# Editing a Minibinder Against a Dinghuibacter Helix-Turn-Helix Protein

Target, a Cro/C1-type helix-turn-helix DNA-binding protein from Dinghuibacter: MKKPNYYSLLKTAMENGTVEFVRDIPRVVPITQLTHDMRMNYNTLSKRLLDPSRLTLADLQRLATLLGVDSSELHRKVVRELKGKR

Starting binder, 65 residues: MSEVELFAAILAEMLEEGFSPEDAVEWLREMASPEIQAEVIRELRERYGNYPEAREILEEYRRRQ

The site includes the target's nonpolar Pro4, Tyr6, Leu9, Val28 and Pro30, its polar Ser8, Thr12, Asn16 and Thr18, and its positively charged Arg27. The binder meets it with two helices and their connecting loop. All structures and binding effects here are computed, not measured.

Each variant is made from the parent, the best design so far. Residues belong to the binder unless marked as the target's.

## Variant 1

Problem: Phe7 in helix 1 touches target Arg27, and Phe19 in the loop touches target Pro4, Tyr6 and Leu9. Trp27 in helix 2 contacts target Tyr6 and hydrogen-bonds to target Val28's backbone. With Phe7→Leu, Phe19→Val and Trp27→Tyr, does the binder hold on any differently?

Solution: Yes, its predicted hold weakens, and the parent stays. No reliable pose emerges, but shrinking three aromatic residues plausibly costs packing.

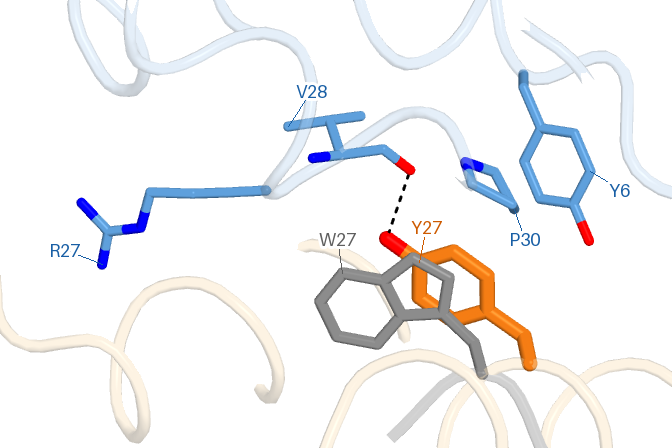
Trp27→Tyr, with the old side chain gray, the new one orange, and target Tyr6, Arg27, Val28 and Pro30 blue. Here and below, any dashes link polar atoms that lie close in one sampled model; the description keeps to bonds found in a majority of the models.

## Variant 2

Problem: Phe7 touches target Arg27, and Ile10 in helix 1 touches target Thr18 and Val28. Is Phe7→Glu with Ile10→Trp affinity-enhancing, affinity-reducing or affinity-neutral?

Solution: Strongly affinity-reducing in prediction, with no dependable pose. Tryptophan may crowd Ile10's space, though neither edit is isolated.

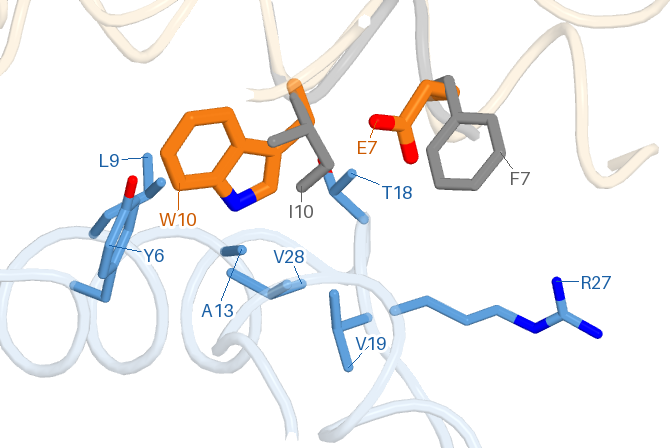
Ile10→Trp and Phe7→Glu, overlaid on the parent's pose, near target Thr18, Arg27 and Val28.

## Variant 3

Problem: Glu3 in helix 1 forms a salt bridge with target Arg27, Phe19 covers target Pro4, Tyr6 and Leu9, and Glu30 in helix 2 touches target Pro30. Do Glu3→Gln, Phe19→Ile and Glu30→Val diminish binding?

Solution: Yes, predicted binding is greatly diminished. The pose is uncertain, but losing the loop's ring is one possible cause.

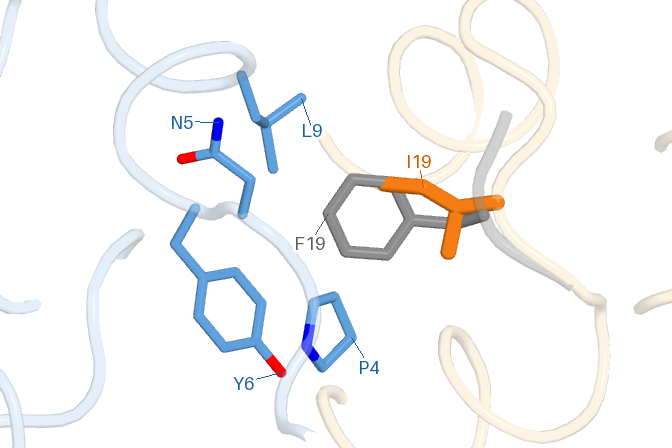
Phe19→Ile, overlaid on the parent's pose, near target Pro4, Tyr6 and Leu9.

## Variant 4

Problem: Met14 and Glu17 in helix 1 touch target Leu9, and Glu17 hydrogen-bonds to target Ser8 and Thr12. Trp27 engages target Tyr6 and Val28. Is binding preserved with Met14→Pro, Glu17→Thr and Trp27→Ser?

Solution: No, predicted binding falls sharply, leaving no trustworthy pose. Proline may disrupt the helix, and serine lacks tryptophan's broad surface.

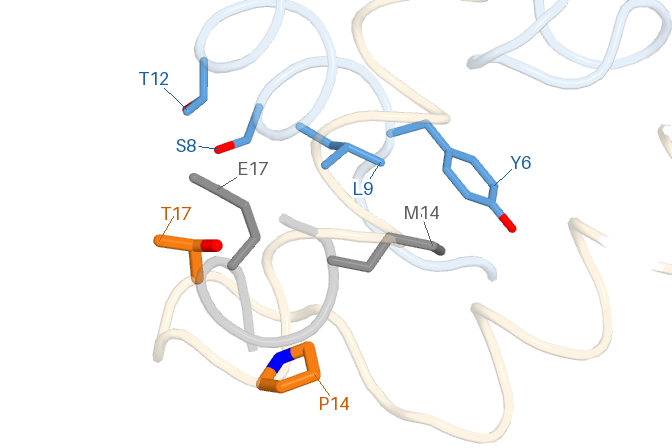
Glu17→Thr and Met14→Pro, overlaid on the parent's pose, near target Ser8, Leu9 and Thr12.

## Variant 5

Problem: Glu17 hydrogen-bonds to target Ser8 and Thr12. Will Glu17→Gln bind worse?

Solution: No, it is predicted to bind about equally, so the parent stays. Gln17 hydrogen-bonds to target Ser8's side chain and backbone, suggesting that the charge is dispensable.

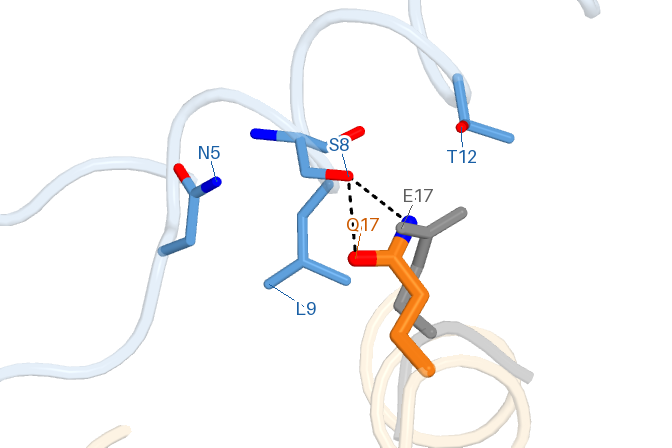
Glu17→Gln beside target Ser8, Leu9 and Thr12.

## Variant 6

Problem: Leu6 in helix 1 rests against target Thr18 and Arg27. If we swap in Leu6→Phe, does the hold change?

Solution: Yes, the predicted hold improves, and this becomes the parent. Phe6 keeps both contacts and adds target Val19. The larger ring probably fills this patch better, although Glu3 and Phe7 lose packing against target Arg27.

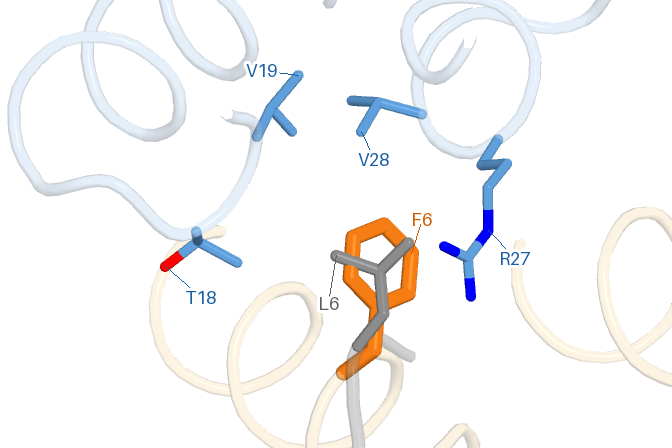
Leu6→Phe beside target Thr18, Val19 and Arg27.

## Variant 7

Problem: In this parent, Glu13 and Met14 in helix 1 both touch target Leu9. Categorise the effect of Glu13→Ile with Met14→Ala on affinity.

Solution: Affinity-enhancing, as computed, and both edits carry forward. Ile13 spans target Leu9, Thr12 and Ala13, while Ala14 and now Ile10 touch target Leu9. This largely nonpolar patch probably suits isoleucine better than glutamate, though either edit could be responsible.

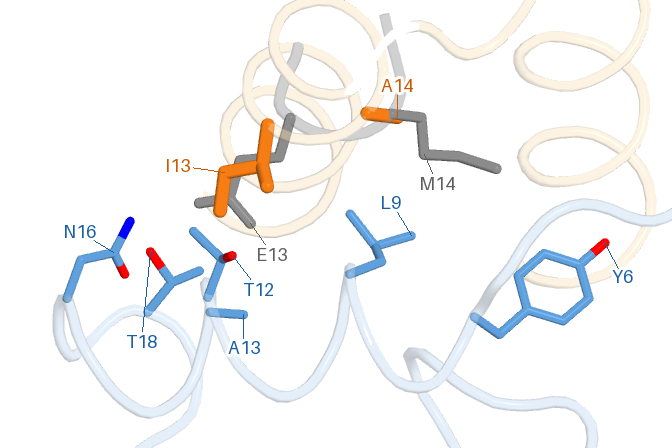
Glu13→Ile and Met14→Ala beside target Leu9, Thr12 and Ala13.

## Variant 8

Problem: Phe6 touches target Thr18, Val19 and Arg27; Glu17 hydrogen-bonds to target Ser8, Leu9 and Thr12; Phe19 covers target Pro4, Tyr6 and Leu9. Do Phe6→Arg, Glu17→Lys and Phe19→Tyr diminish binding?

Solution: Yes, predicted binding drops steeply. Lys17 and Tyr19 keep their predecessors' partners, but Arg6 loses the ring's packing and puts a positive charge near target Arg27, making it the likeliest cause.

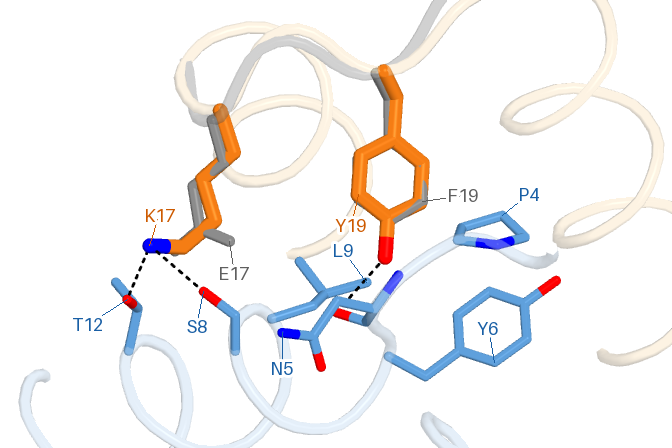
Phe19→Tyr and Glu17→Lys beside target Pro4, Asn5, Ser8 and Thr12.

## Variant 9

Problem: Phe7 now only grazes target Arg27, while Ile10 sits against target Leu9, Thr18 and Val28. Is binding preserved with Phe7→Val and Ile10→Glu?

Solution: No, modelled binding is much reduced, and the pose is unresolved. Burying glutamate's charge among nonpolar groups is probably costly.

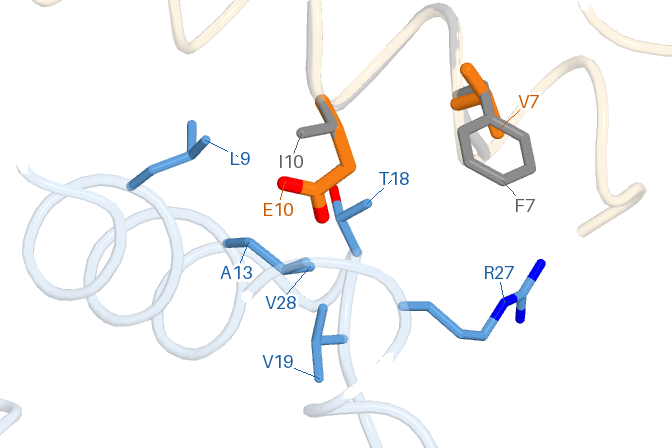
Ile10→Glu and Phe7→Val, overlaid on the parent's pose, near target Leu9, Arg27 and Val28.

## Variant 10

Problem: Phe7 brushes target Arg27. Is Phe7→Glu alone going to bind worse?

Solution: Yes, it is predicted to bind worse. Glu7 finds no lasting partner, and Glu3 loses its salt bridge, although Phe6 gains target Val28. The ring at position 7 may support the interface indirectly.

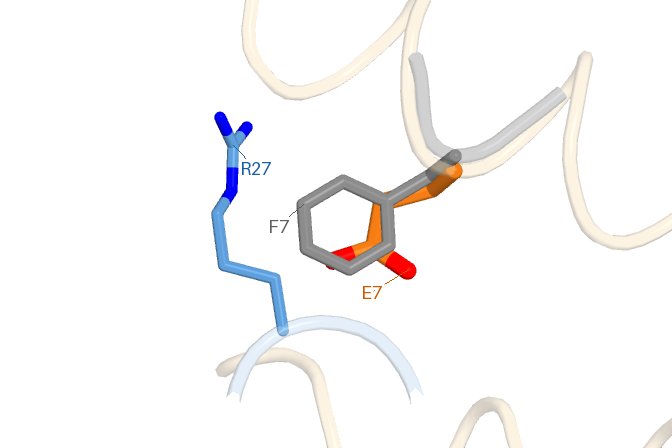
Phe7→Glu beside target Arg27.

## Variant 11

Problem: Phe7 skims target Arg27. In helix 2, Arg29 has no regular target partner, and Met31 touches target Arg27, Val28 and Pro30. Do Phe7→Tyr, Arg29→Lys and Met31→Gln change the hold?

Solution: Not really; the predicted hold is similar, and the parent stays. Gln31 hydrogen-bonds to the backbone of target Pro26 and Arg27, perhaps offsetting lost packing. Glu3's salt bridge also disappears.

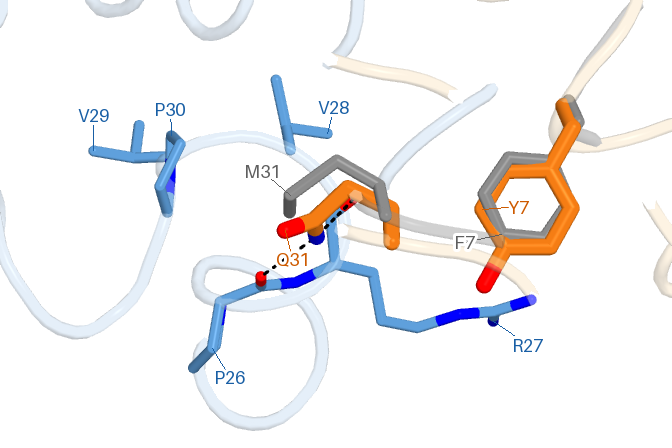
Met31→Gln and Phe7→Tyr beside target Pro26, Arg27 and Pro30.

## Variant 12

Problem: Ile13 contacts target Leu9, Thr12 and Ala13, and Phe19 covers target Pro4, Tyr6 and Leu9. Categorise the effect of Ile13→His with Phe19→Pro on affinity.

Solution: Strongly affinity-reducing, as modelled. His13 only grazes target Thr12 and Asn16, while Pro19 touches target Ser8 and Leu9. Ile10 loses target Val28. Poorer packing at both edited positions probably contributes.

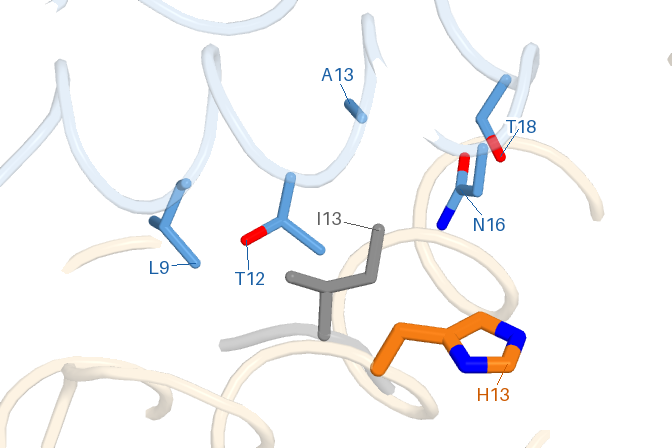
Ile13→His beside target Leu9, Thr12 and Asn16.

## Variant 13

Problem: Ala9 in helix 1 scarcely reaches target Thr18. Does Ala9→Phe diminish binding?

Solution: Yes, predicted binding is diminished, even though Phe9 lies against target Thr18. Glu3's salt bridge is lost, but variant 11 tolerates that, so the contacts leave this result unexplained.

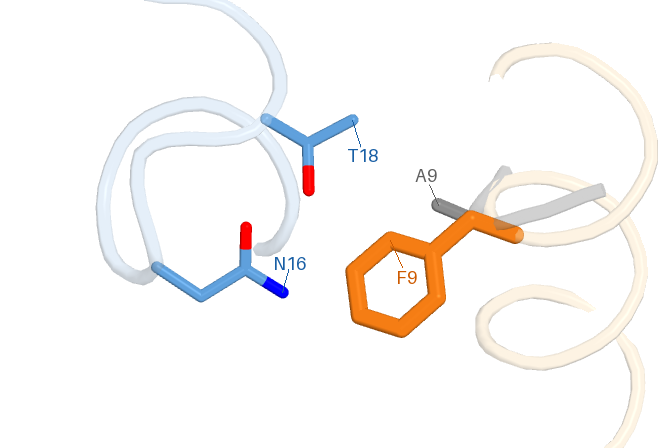
Ala9→Phe beside target Asn16 and Thr18.

## Variant 14

Problem: Ile13 touches target Leu9, Thr12 and Ala13. Is binding preserved with Ile13→Leu?

Solution: Yes, predicted binding is essentially preserved, and the parent stays. Leu13 keeps target Thr12 and Ala13, suggesting that nonpolar character matters more than branching.

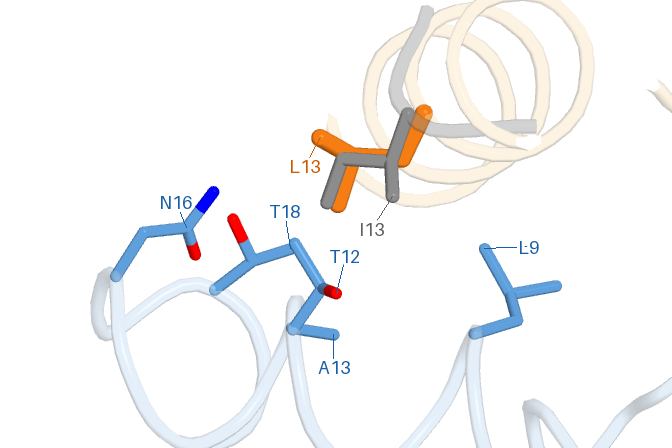
Ile13→Leu beside target Leu9, Thr12 and Ala13.

## Variant 15

Problem: Glu3 pairs with target Arg27, and Glu17 hydrogen-bonds to target Ser8, Leu9 and Thr12. Will Glu3→Trp with Glu17→Trp bind worse?

Solution: Yes, far worse in prediction, with no reliable pose. A bulky ring at position 17 may fit poorly among the target's hydroxyl groups, though either edit could matter.

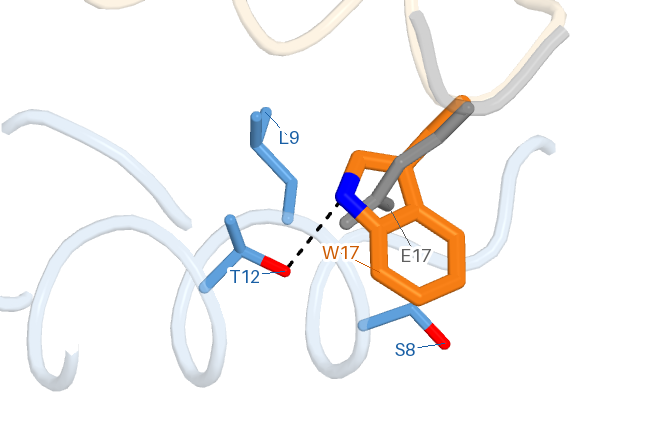
Glu17→Trp beside target Ser8, Leu9 and Thr12.

## Variant 16

Problem: Ala14 touches target Leu9, and Asp23 in helix 2 touches target Pro4. If we swap in Ala14→Lys and Asp23→Glu, does the hold change?

Solution: Yes, the predicted hold is far weaker, and the pose is uncertain. Lysine's charge may be unwelcome beside target Leu9, but the longer Glu23 could also interfere.

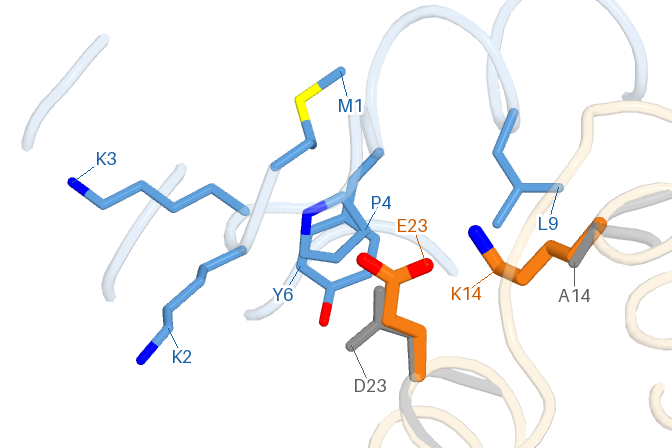
Ala14→Lys and Asp23→Glu, overlaid on the parent's pose, near target Pro4, Tyr6 and Leu9.

## Variant 17

Problem: Glu3 pairs with target Arg27; Glu17 hydrogen-bonds to target Ser8, Leu9 and Thr12; Glu30 touches target Pro30. Categorise the effect of Glu3→Met, Glu17→Gln and Glu30→Gln on affinity.

Solution: Affinity-enhancing in prediction, and all three carry forward. Met3 lies against target Arg27, Gln17 hydrogen-bonds to target Ser8 and Thr12, and Gln30 adds a hydrogen bond to target Tyr6. Phe6 also reaches target Val28. Glu17→Gln alone is neutral in an earlier parent, so the other edits may supply the gain.

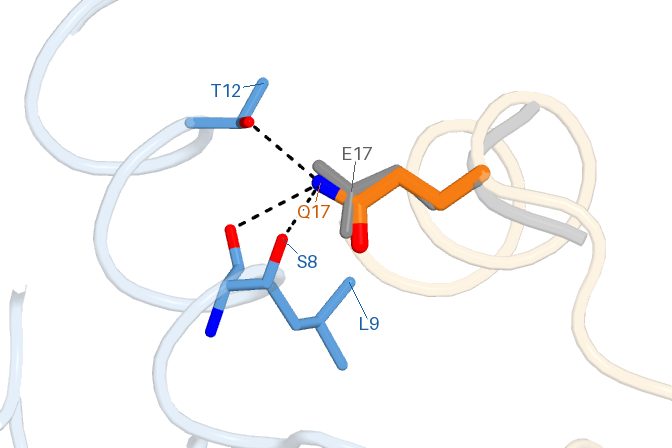
Glu17→Gln beside target Ser8, Leu9 and Thr12.

## Variant 18

Problem: Phe6 covers target Thr18, Val19, Arg27 and Val28. Phe7 and Ala14 lightly brush target Arg27 and Leu9, respectively. Do Phe6→Ser, Phe7→Lys and Ala14→Ile diminish binding?

Solution: Yes, computed binding is greatly diminished, with no dependable pose. Serine probably leaves Phe6's patch uncovered, and lysine may repel target Arg27.

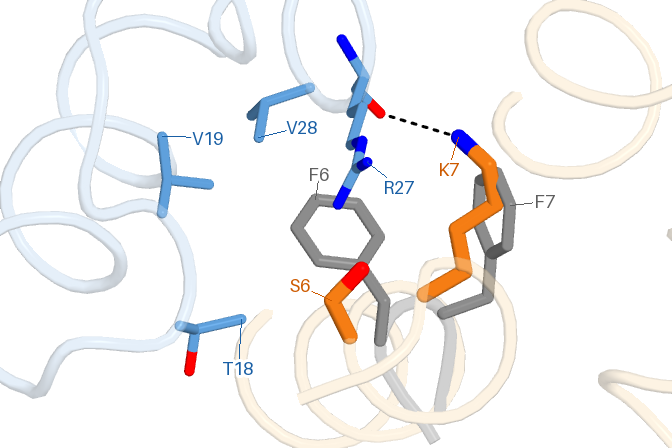
Phe6→Ser and Phe7→Lys, overlaid on the parent's pose, near target Thr18, Val19 and Arg27.

## Variant 19

Problem: Phe7 grazes target Arg27, and Phe19 covers target Pro4, Tyr6 and Leu9. Is binding preserved with Phe7→Tyr and Phe19→Trp?

Solution: Yes, predicted binding is essentially preserved, and the parent stays. Both new rings keep those contacts, though Phe6 loses target Val28. Other aromatics seem acceptable at both positions.

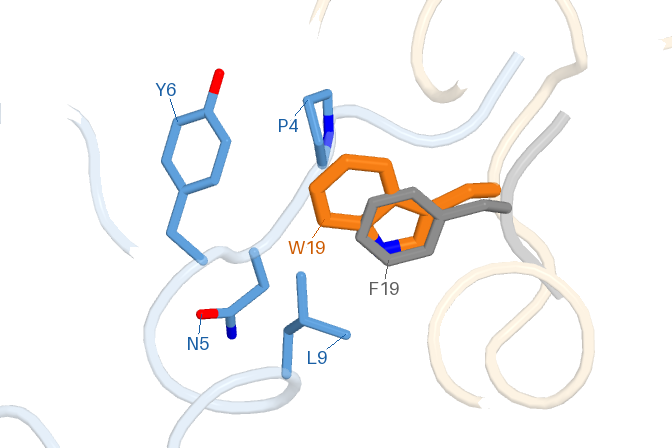
Phe19→Trp beside target Pro4, Tyr6 and Leu9.

## What this target wants

The best design carries Glu3→Met, Leu6→Phe, Glu13→Ile, Met14→Ala, Glu17→Gln and Glu30→Gln. It is predicted to bind far better than the start, with a confidently modelled interface.

Final sequence: MSMVEFFAAILAIALEQGFSPEDAVEWLRQMASPEIQAEVIRELRERYGNYPEAREILEEYRRRQ

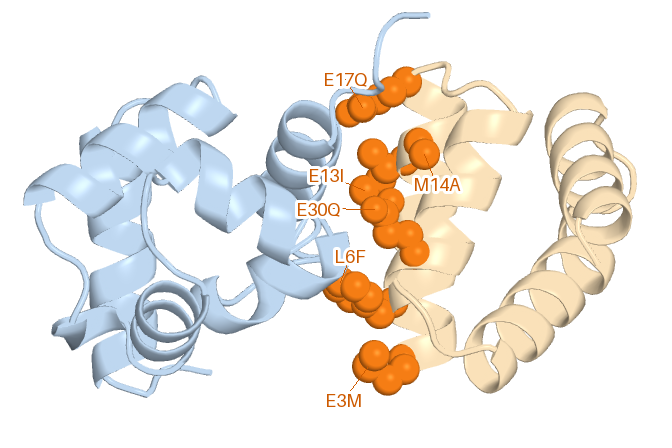
The final complex, with the target pale blue, the binder pale orange, and side chains that differ from the start as orange spheres.

The predictions favor a nonpolar face on helix 1. Phe6, the only gain traced to a single edit, covers target Thr18, Val19, Arg27 and Val28. Ile10 meets target Leu9, Thr18 and Val28, and isoleucine or leucine at position 13 meets target Thr12 and Ala13. They also favor aromatics at positions 7 and 19 and keeping Trp27 against target Tyr6, Leu9 and Val28, although positions 19 and 27 are never edited alone.

Around this core, the favored design has glutamine at position 17 for target Ser8 and Thr12, where glutamate also serves, and glutamine at position 30 for target Tyr6. Met3 and Met31 lie against target Arg27, which appears not to need a salt bridge.

The predictions disfavor glutamate at position 7 and phenylalanine at position 9. Less certainly, because the evidence comes from combined edits, they disfavor charges at positions 6, 10 and 14, tryptophan at position 17, proline within helix 1, and losing the rings at positions 6, 19 and 27.